Reshaping a nanobody against ribosomal protein uL18

The target is uL18, a protein of the large ribosomal subunit, from Candidatus Gottesmanbacteria. The site lies where a strand and a lysine-rich loop meet a helical face. Every structure and binding effect described here comes from computation, and none has been measured.

Target: MIPKHILQKNKKKTILVKGNRGSLTRPRLSVFRSNRFIYAQLIDDDKGKTLVTVNSQKLTKDKLKSTKCQIAKIVGQLLAERAIKDKIKTVIFDRGKFKYHGQIKTLAEGARESGLKI

Starting nanobody: DVQLVESGGGLVQAGGSLGLSCAASGTEVSTFSAGWYRQAPGKQREMVATSWRSGIITYADSAKGRFTISRDNAKNTVYLQMNSLKPEDTAVYYCNYLDIEGDGKFSIYWGQGTQVTVSS

Here is the predicted structure of the unmutated complex.
Amino acid sequence: MIPKHILQKNKKKTILVKGNRGSLTRPRLSVFRSNRFIYAQLIDDDKGKTLVTVNSQKLTKDKLKSTKCQIAKIVGQLLAERAIKDKIKTVIFDRGKFKYHGQIKTLAEGARESGLKI
Amino acid sequence: DVQLVESGGGLVQAGGSLGLSCAASGTEVSTFSAGWYRQAPGKQREMVATSWRSGIITYADSAKGRFTISRDNAKNTVYLQMNSLKPEDTAVYYCNYLDIEGDGKFSIYWGQGTQVTVSS
Repeated sequence: MIPKHILQKNKKKTILVKGNRGSLTRPRLSVFRSNRFIYAQLIDDDKGKTLVTVNSQKLTKDKLKSTKCQIAKIVGQLLAERAIKDKIKTVIFDRGKFKYHGQIKTLAEGARESGLKI
Repeated sequence: DVQLVESGGGLVQAGGSLGLSCAASGTEVSTFSAGWYRQAPGKQREMVATSWRSGIITYADSAKGRFTISRDNAKNTVYLQMNSLKPEDTAVYYCNYLDIEGDGKFSIYWGQGTQVTVSS
């Protein structure tokens, strides 16, 4: 019987290395959501370099108390603006373990609205 | 502290036009992104238009072709010209400014809102 943790480890390693590798011209848009915050990064996997980071935990002021989805949209918009300023127009969307709905979907929609091709 | 004052709201008939302005004080916001959001009764606040500091302008689908965002950095003011108004445009309109720093910290500054009412 082949140990399942070996098969799952190799499968996950292959997907992460080959399927979602970002480059300088088409970086990986990596998203992560905790119970309180949403994070987005553009990553050049060839050089191991993070090109852009936007983190909702770093929101310092918002007197209207925006909802988590409203903040996720703004995070996507800000990330896309930063990317386009640095001449990055196209990304590989990496939702990780999260489903494409709610805050994750709204973040991607915000990035598309600001001109980023996903 | 940054303060934003919207003006130009009011009552207008369907098909009419209205110009909103939002003056910022307390700091220079010429390098911030500036935008307009609206909240209709019983609905969530939604983006209408954003003038990004990069020069990119984004419109919601409901605003395209009818609304125009512009800004005057010398006056710390952002504008929203609204044409061909419909009753569905009735909402409280909020301006905002977005500041994002190189380390990813960001702030959202909101005005107090101005009522726009479009009658049929």

Numbering is sequential along each chain, so it differs from standard antibody schemes. In the starting model, the binder's CDR3 residues Ile100, Phe106 and Ile108 cover a hydrophobic patch formed by the target's Val54, Leu59, Ile74 and Leu78. CDR2 sits by the target's Gln77, Glu81 and Glu113, and the framework rests against its Leu64. Each step changes the binder and is compared with the working design, meaning the best so far, which is initially the starting nanobody.

1. Ile56Val/Ile108Tyr is predicted to make the nanobody a much looser binder. The variant cannot be placed reliably, so its contacts are unknown. Binder Ile56 in CDR2 only grazes the target, whereas Ile108 nestles against the target's Leu59, Asp62 and Ile74. Crowding by the bulky tyrosine is a reasonable suspicion, though neither change is tested alone.

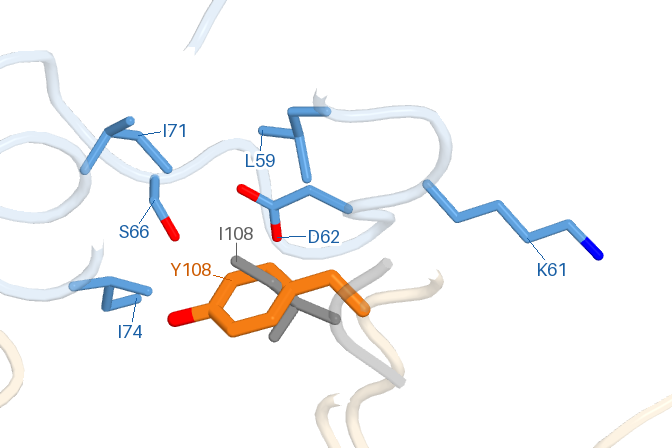
Ile108Tyr overlaid on the earlier model near target Leu59, Asp62 and Ile74, with the old side chain gray, the new one orange and target residues blue. Each close-up shows one of several predicted models, with close polar atoms joined by dashes; some don't hold up in repeat predictions, and the text doesn't count them.

2. If Ile108Asn/Tyr109Phe is engineered into the binder, the target is expected to find it a far looser partner. Again, no dependable complex emerges. Asparagine would put a polar amide beside the target's Leu59 and Ile74, a poor substitute for a hydrocarbon. Phenylalanine merely removes the hydroxyl from a ring that leans on the target's Lys61.

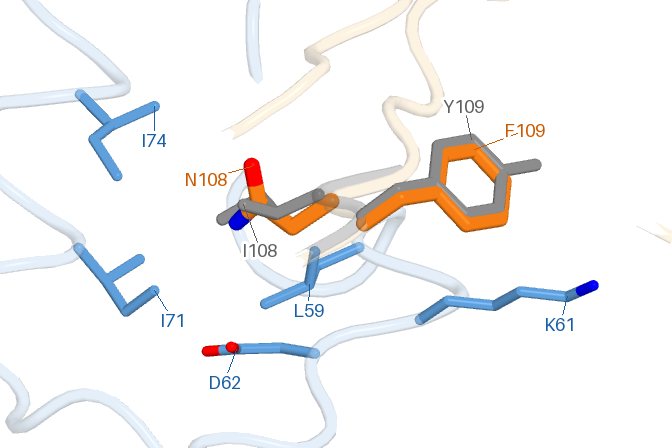
Ile108Asn/Tyr109Phe overlaid on the earlier model near target Leu59, Lys61 and Ile74.

3. Predicted binding after Asp103Ser/Tyr109Phe is about the same, so the working design stays. Binder residue 103 hydrogen-bonds to the target's Lys58 through its backbone, which serine does equally well, and Phe109 still rests on the target's Lys61. Since Phe109 is tolerated here, Asn108 becomes the likelier cause of the loss in step 2.

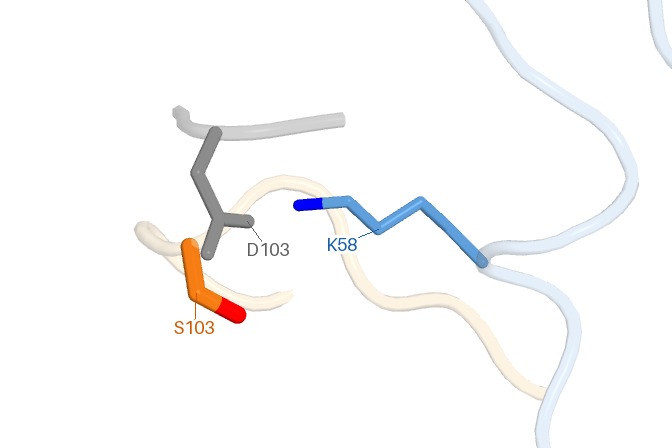
Asp103Ser beside target Lys58.

4. With Phe106Met/Tyr109Trp introduced, the computed affinity holds roughly steady, and neither change is kept. Binder Phe106 spans the target's Val54, Leu59, Ile74 and Leu78. Methionine gives up Val54 and Leu78 but keeps Leu59 and Ile74 and reaches Ile71, so a flexible hydrophobic chain appears to be an adequate stand-in. Trp109 preserves the contact with the target's Lys61.

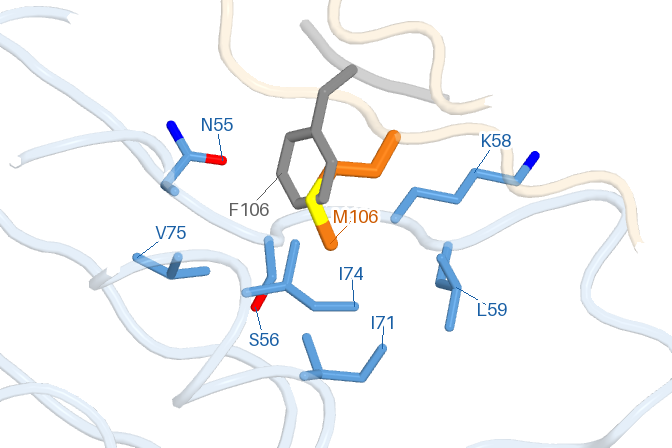
Phe106Met among target Ser56, Leu59, Ile71 and Ile74.

5. The modelled effect of Ile100Tyr/Gly104Val on binding is detrimental. Binder Ile100 lies against the target's Val54, Leu78 and Arg82. Tyrosine keeps Leu78 and hydrogen-bonds to Glu81, but leaves Val54 and Arg82, while binder Ser33 loses its own bond to Glu81. Val104 only brushes the target's Lys58. Either lost packing or a stiffer CDR3 could be responsible.

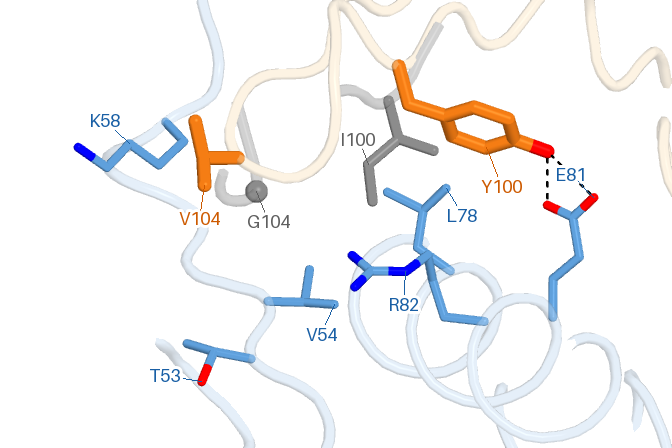
Ile100Tyr/Gly104Val near target Val54, Lys58, Leu78 and Glu81.

6. Going by the prediction, Gly102Leu/Phe106Tyr probably leaves the binder holding the target less tightly. Binder Gly102 skims the target's Arg82, and leucine finds no lasting contact at all. Tyr106 gains a hydrogen bond to the backbone of the target's Asn55 but no longer touches Val54 or Ile74. That may be a poor trade in a hydrophobic patch, although Leu102 could contribute too.

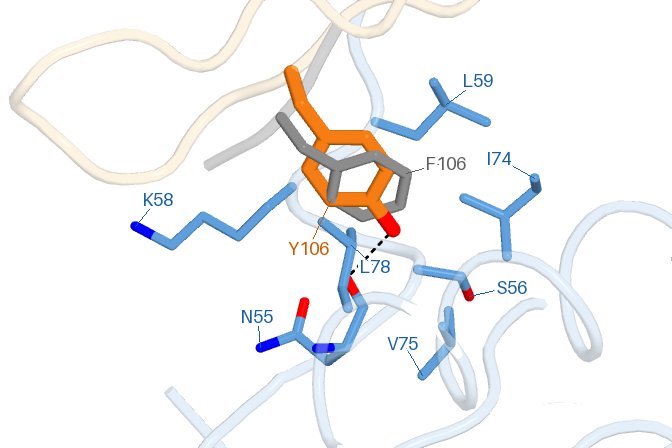
Phe106Tyr among target Asn55, Leu59, Ile74 and Leu78.

7. Phe106Asp/Ser107Lys is expected to make a much looser binder. The nanobody shifts on the target, and Asp106 leaves the hydrophobic patch, presumably because burying a carboxylate there is costly. Where binder Ser107 hydrogen-bonds to the target's Thr60, lysine instead lies along Lys58, Leu59 and Asp62, bringing positive charge to a loop already rich in it.

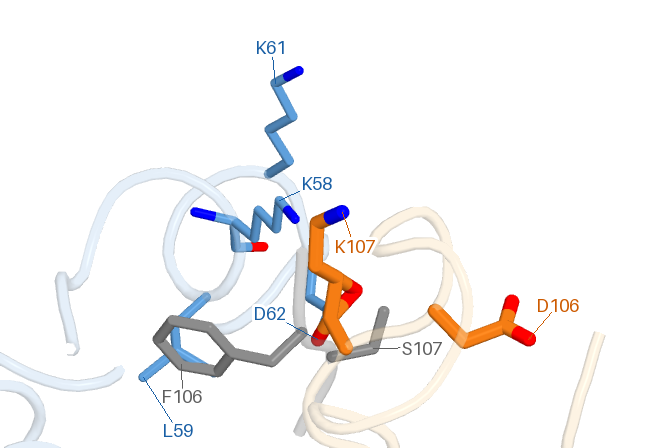
Phe106Asp/Ser107Lys near target Lys58, Leu59, Lys61 and Asp62, with the old binder superimposed on the new placement.

8. Build in Leu98Phe/Gly104Asp and the target is predicted to find a looser partner. Both side chains make fuller contact, Phe98 with the target's Leu78 and Asp104 with its Thr53 and Lys58. However, the salt bridge from binder Asp1 to target Lys61 disappears, as does the backbone bond from binder Asp103 to target Lys58. The added bulk may disturb how the loop sits.

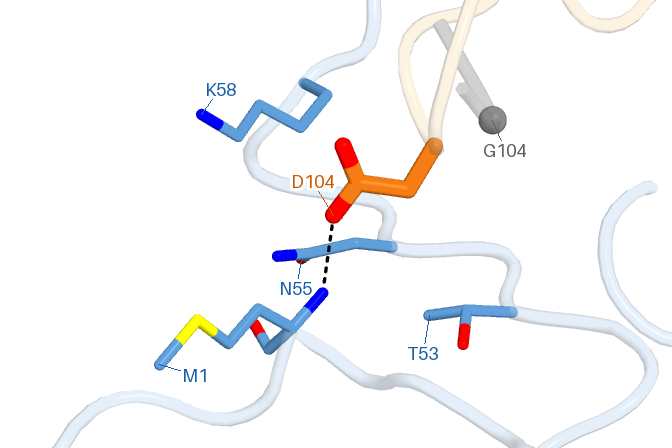
Gly104Asp near target Thr53, Asn55 and Lys58.

9. Predicted binding after Ile100Trp/Lys105Asp is stronger, and this becomes the working design. Unlike tyrosine, Trp100 retains the target's Val54, Leu78 and Arg82, and it adds Val52 and a hydrogen bond to the Thr53 backbone. Asp105 stays against the target's Lys58, replacing a like charge with an opposite one. Binder Gly104 now pairs backbone to backbone with target Asn55, and binder Ser54 takes over the bond to target Glu81 from Ser33. Both changes are chemically plausible contributors, and their shares cannot be separated.

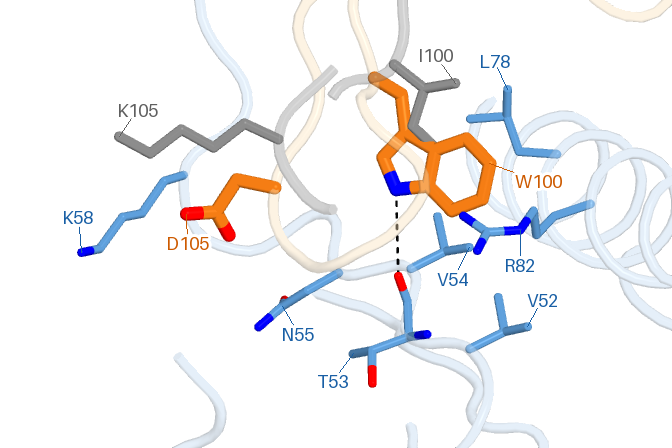
Ile100Trp/Lys105Asp with target Val52, Thr53, Val54, Lys58, Leu78 and Arg82.

10. With Gly102Arg/Gly104Ala introduced, the computed affinity falls sharply, and no trustworthy binding mode remains. In the working design, Gly104 bonds to the backbone of the target's Thr53 and Asn55, a close approach that even a methyl group might hinder. Arg102 would also bring positive charge near the target's Arg82. Both explanations are conjecture.

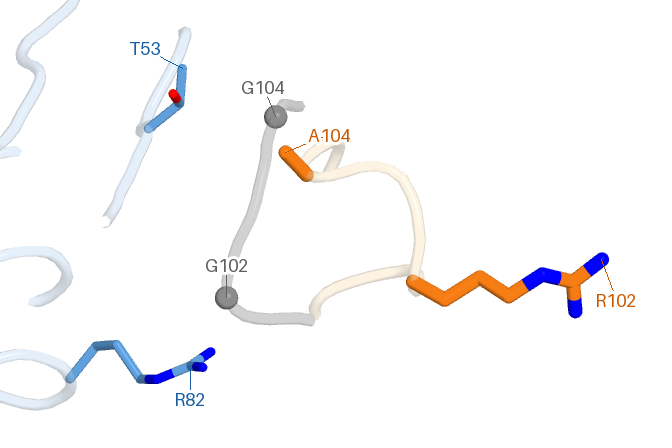
Gly102Arg/Gly104Ala overlaid on the earlier model near target Thr53 and Arg82.

11. The predicted effect of Trp52Tyr/Ile108Leu is strongly detrimental. Binder Trp52 in CDR2 covers the target's Gln77, Leu78 and Glu81. The smaller tyrosine keeps Glu81 and hydrogen-bonds to Ser114, but uncovers Gln77 and Leu78. At binder position 108, contact moves from the target's Leu59 to Ile74. This step alone cannot tell us which change matters more.

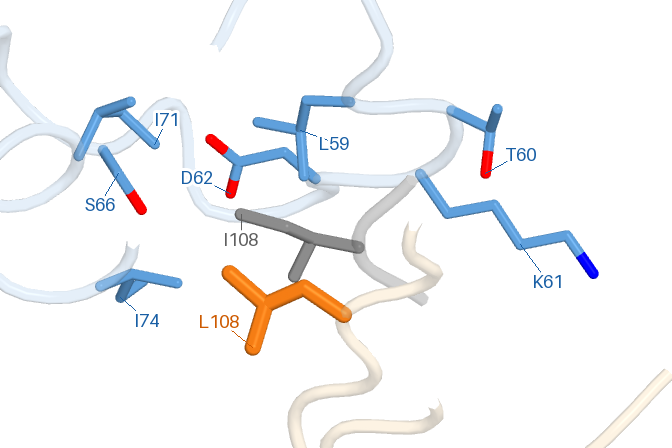
Ile108Leu near target Leu59, Asp62 and Ile74.

12. In the models, Ser107Asp/Ile108Leu probably leaves the binder gripping the target more tightly, and both changes join the working design. Ser107 has only a glancing contact by this point, whereas aspartate hydrogen-bonds to the target's Thr60 and to the backbone of Thr60 and Lys61, its charge suiting that basic loop. Leu108 touches the target's Leu59, Asp62 and Ile74 and pairs with the Asp62 backbone. Binder residues 102 to 104 also gain bonds to the target's Arg82 and Thr53. Leucine can evidently fit, which points toward Tyr52 as the trouble in step 11.

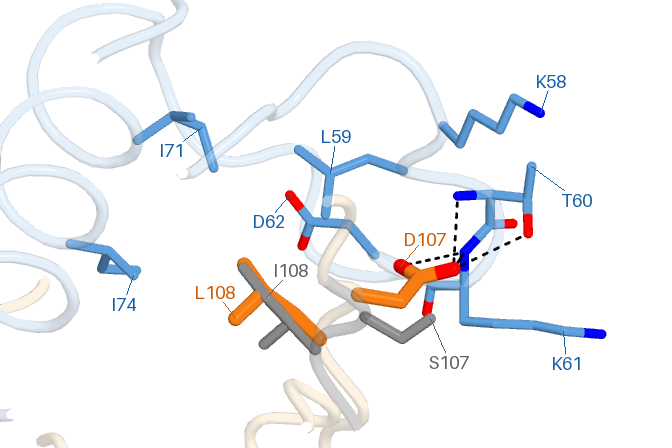
Ser107Asp/Ile108Leu with target Leu59, Thr60, Lys61, Asp62 and Ile74.

13. Ser54Phe/Glu101Ile is predicted to make the working design a looser binder. Phe54 in CDR2 lies against the target's Glu81 and Lys85 but cannot supply serine's hydrogen bond to Glu81. Ile101 hardly engages the target, and neither does the glutamate it replaces. Binder Trp100 also slips off the target's Val52, so the cost may be spread across both loops.

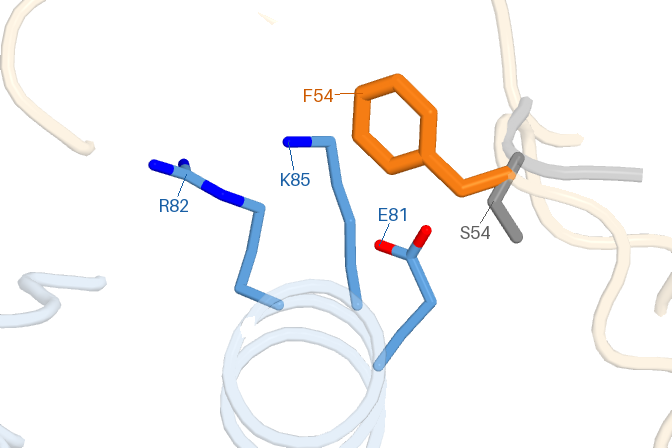
Ser54Phe near target Glu81, Arg82 and Lys85.

14. If Trp52Tyr/Gly104Asn goes into the binder, the target is expected to find it a much looser partner. Tyr52 again leaves the target's Leu78 and reaches toward Glu113 and Ser114. Asn104 touches the target's Val54 and bonds to the Asn55 backbone, but glycine's backbone pairing with Thr53 and Asn55 is gone. The new contacts apparently do not make up for the old ones.

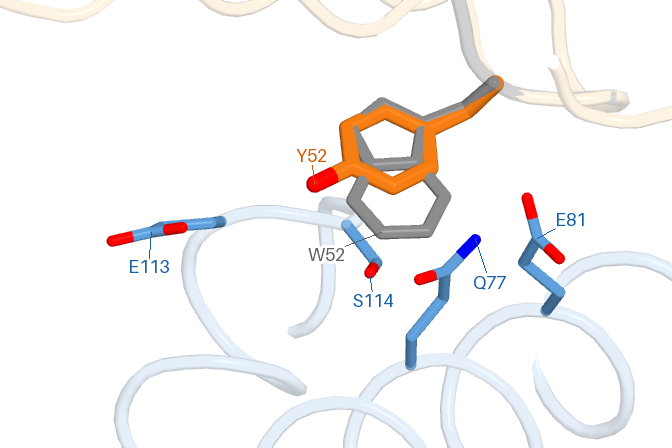
Trp52Tyr near target Gln77, Glu81, Glu113 and Ser114, with the old binder superimposed on the new placement.

15. Modelled binding after Trp52His/Asp103Tyr is weaker. His52 touches the target's Gln77 and Ser114 but abandons Leu78 and Glu81. Tyr103 exchanges aspartate's hydrogen bonds with the target's Thr53 for contact with Val52 and a bond to Asp86, and binder Gly104 loses its backbone pairing with Thr53. Once more, a smaller ring at position 52 seems to cover too little of the helix, though Tyr103 may share the blame.

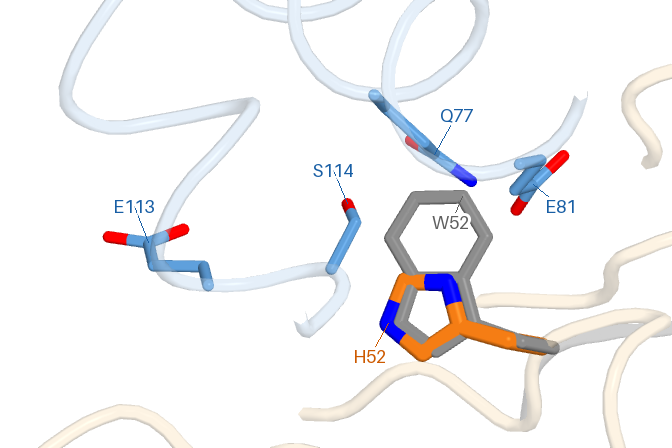
Trp52His near target Gln77, Glu81 and Ser114, with the old binder superimposed on the new placement.

16. With Trp52Ser/Leu108His introduced, the predicted affinity drops steeply, and the complex cannot be modelled with confidence. Serine removes the binder's ring from the target's Gln77, Leu78 and Glu81, while histidine would set a polar ring against Leu59 and Ile74. Either could plausibly account for the loss.

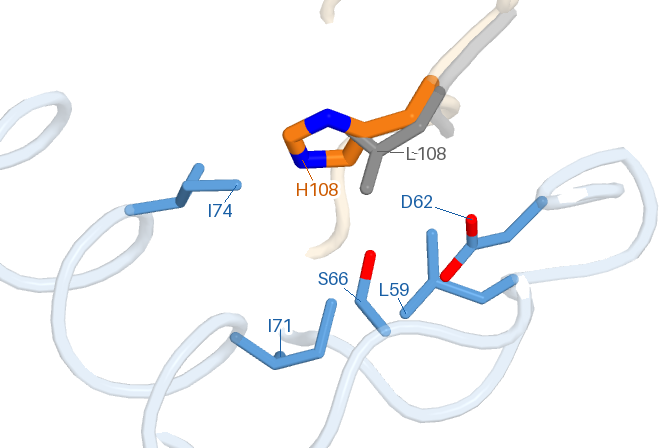
Leu108His overlaid on the earlier model near target Leu59, Asp62 and Ile74.

The best design overall comes from step 12 and carries Ile100Trp/Lys105Asp/Ser107Asp/Ile108Leu. It is predicted to bind far better than the starting nanobody, and its interface is modelled with confidence.

Final nanobody: DVQLVESGGGLVQAGGSLGLSCAASGTEVSTFSAGWYRQAPGKQREMVATSWRSGIITYADSAKGRFTISRDNAKNTVYLQMNSLKPEDTAVYYCNYLDWEGDGDFDLYWGQGTQVTVSS

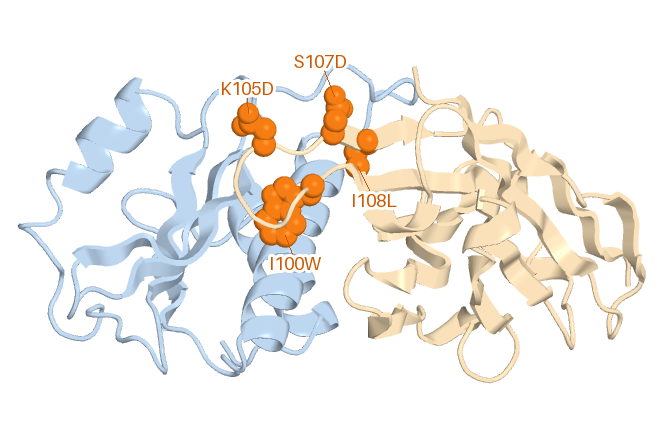
The final complex, with the target pale blue, the binder pale orange and the side chains that differ from the start as orange spheres.

So what does this target want? Bearing in mind that the changes come in pairs, the predictions favor broad hydrophobic coverage of its Val52, Val54, Leu59, Ile74 and Leu78. On the binder, that means tryptophan at 100, phenylalanine at 106 (methionine is tolerated earlier on) and leucine or isoleucine at 108, with Trp52 covering the neighboring helix surface.

Around that core, the models favor aspartates at binder positions 105 and 107 facing the target's lysine-rich loop, an aromatic at 109 against its Lys61, and Ser54 bonding to its Glu81. They also favor keeping binder Gly102, Asp103 and Gly104, which hydrogen-bond to the target's Arg82, Thr53 and Asn55.

The changes to avoid, on these predictions, are polar side chains at 106 or 108, anything smaller than tryptophan at 52, and replacement of either glycine. Every variant tried with one of those features is predicted to bind less well, even when it gains a new hydrogen bond.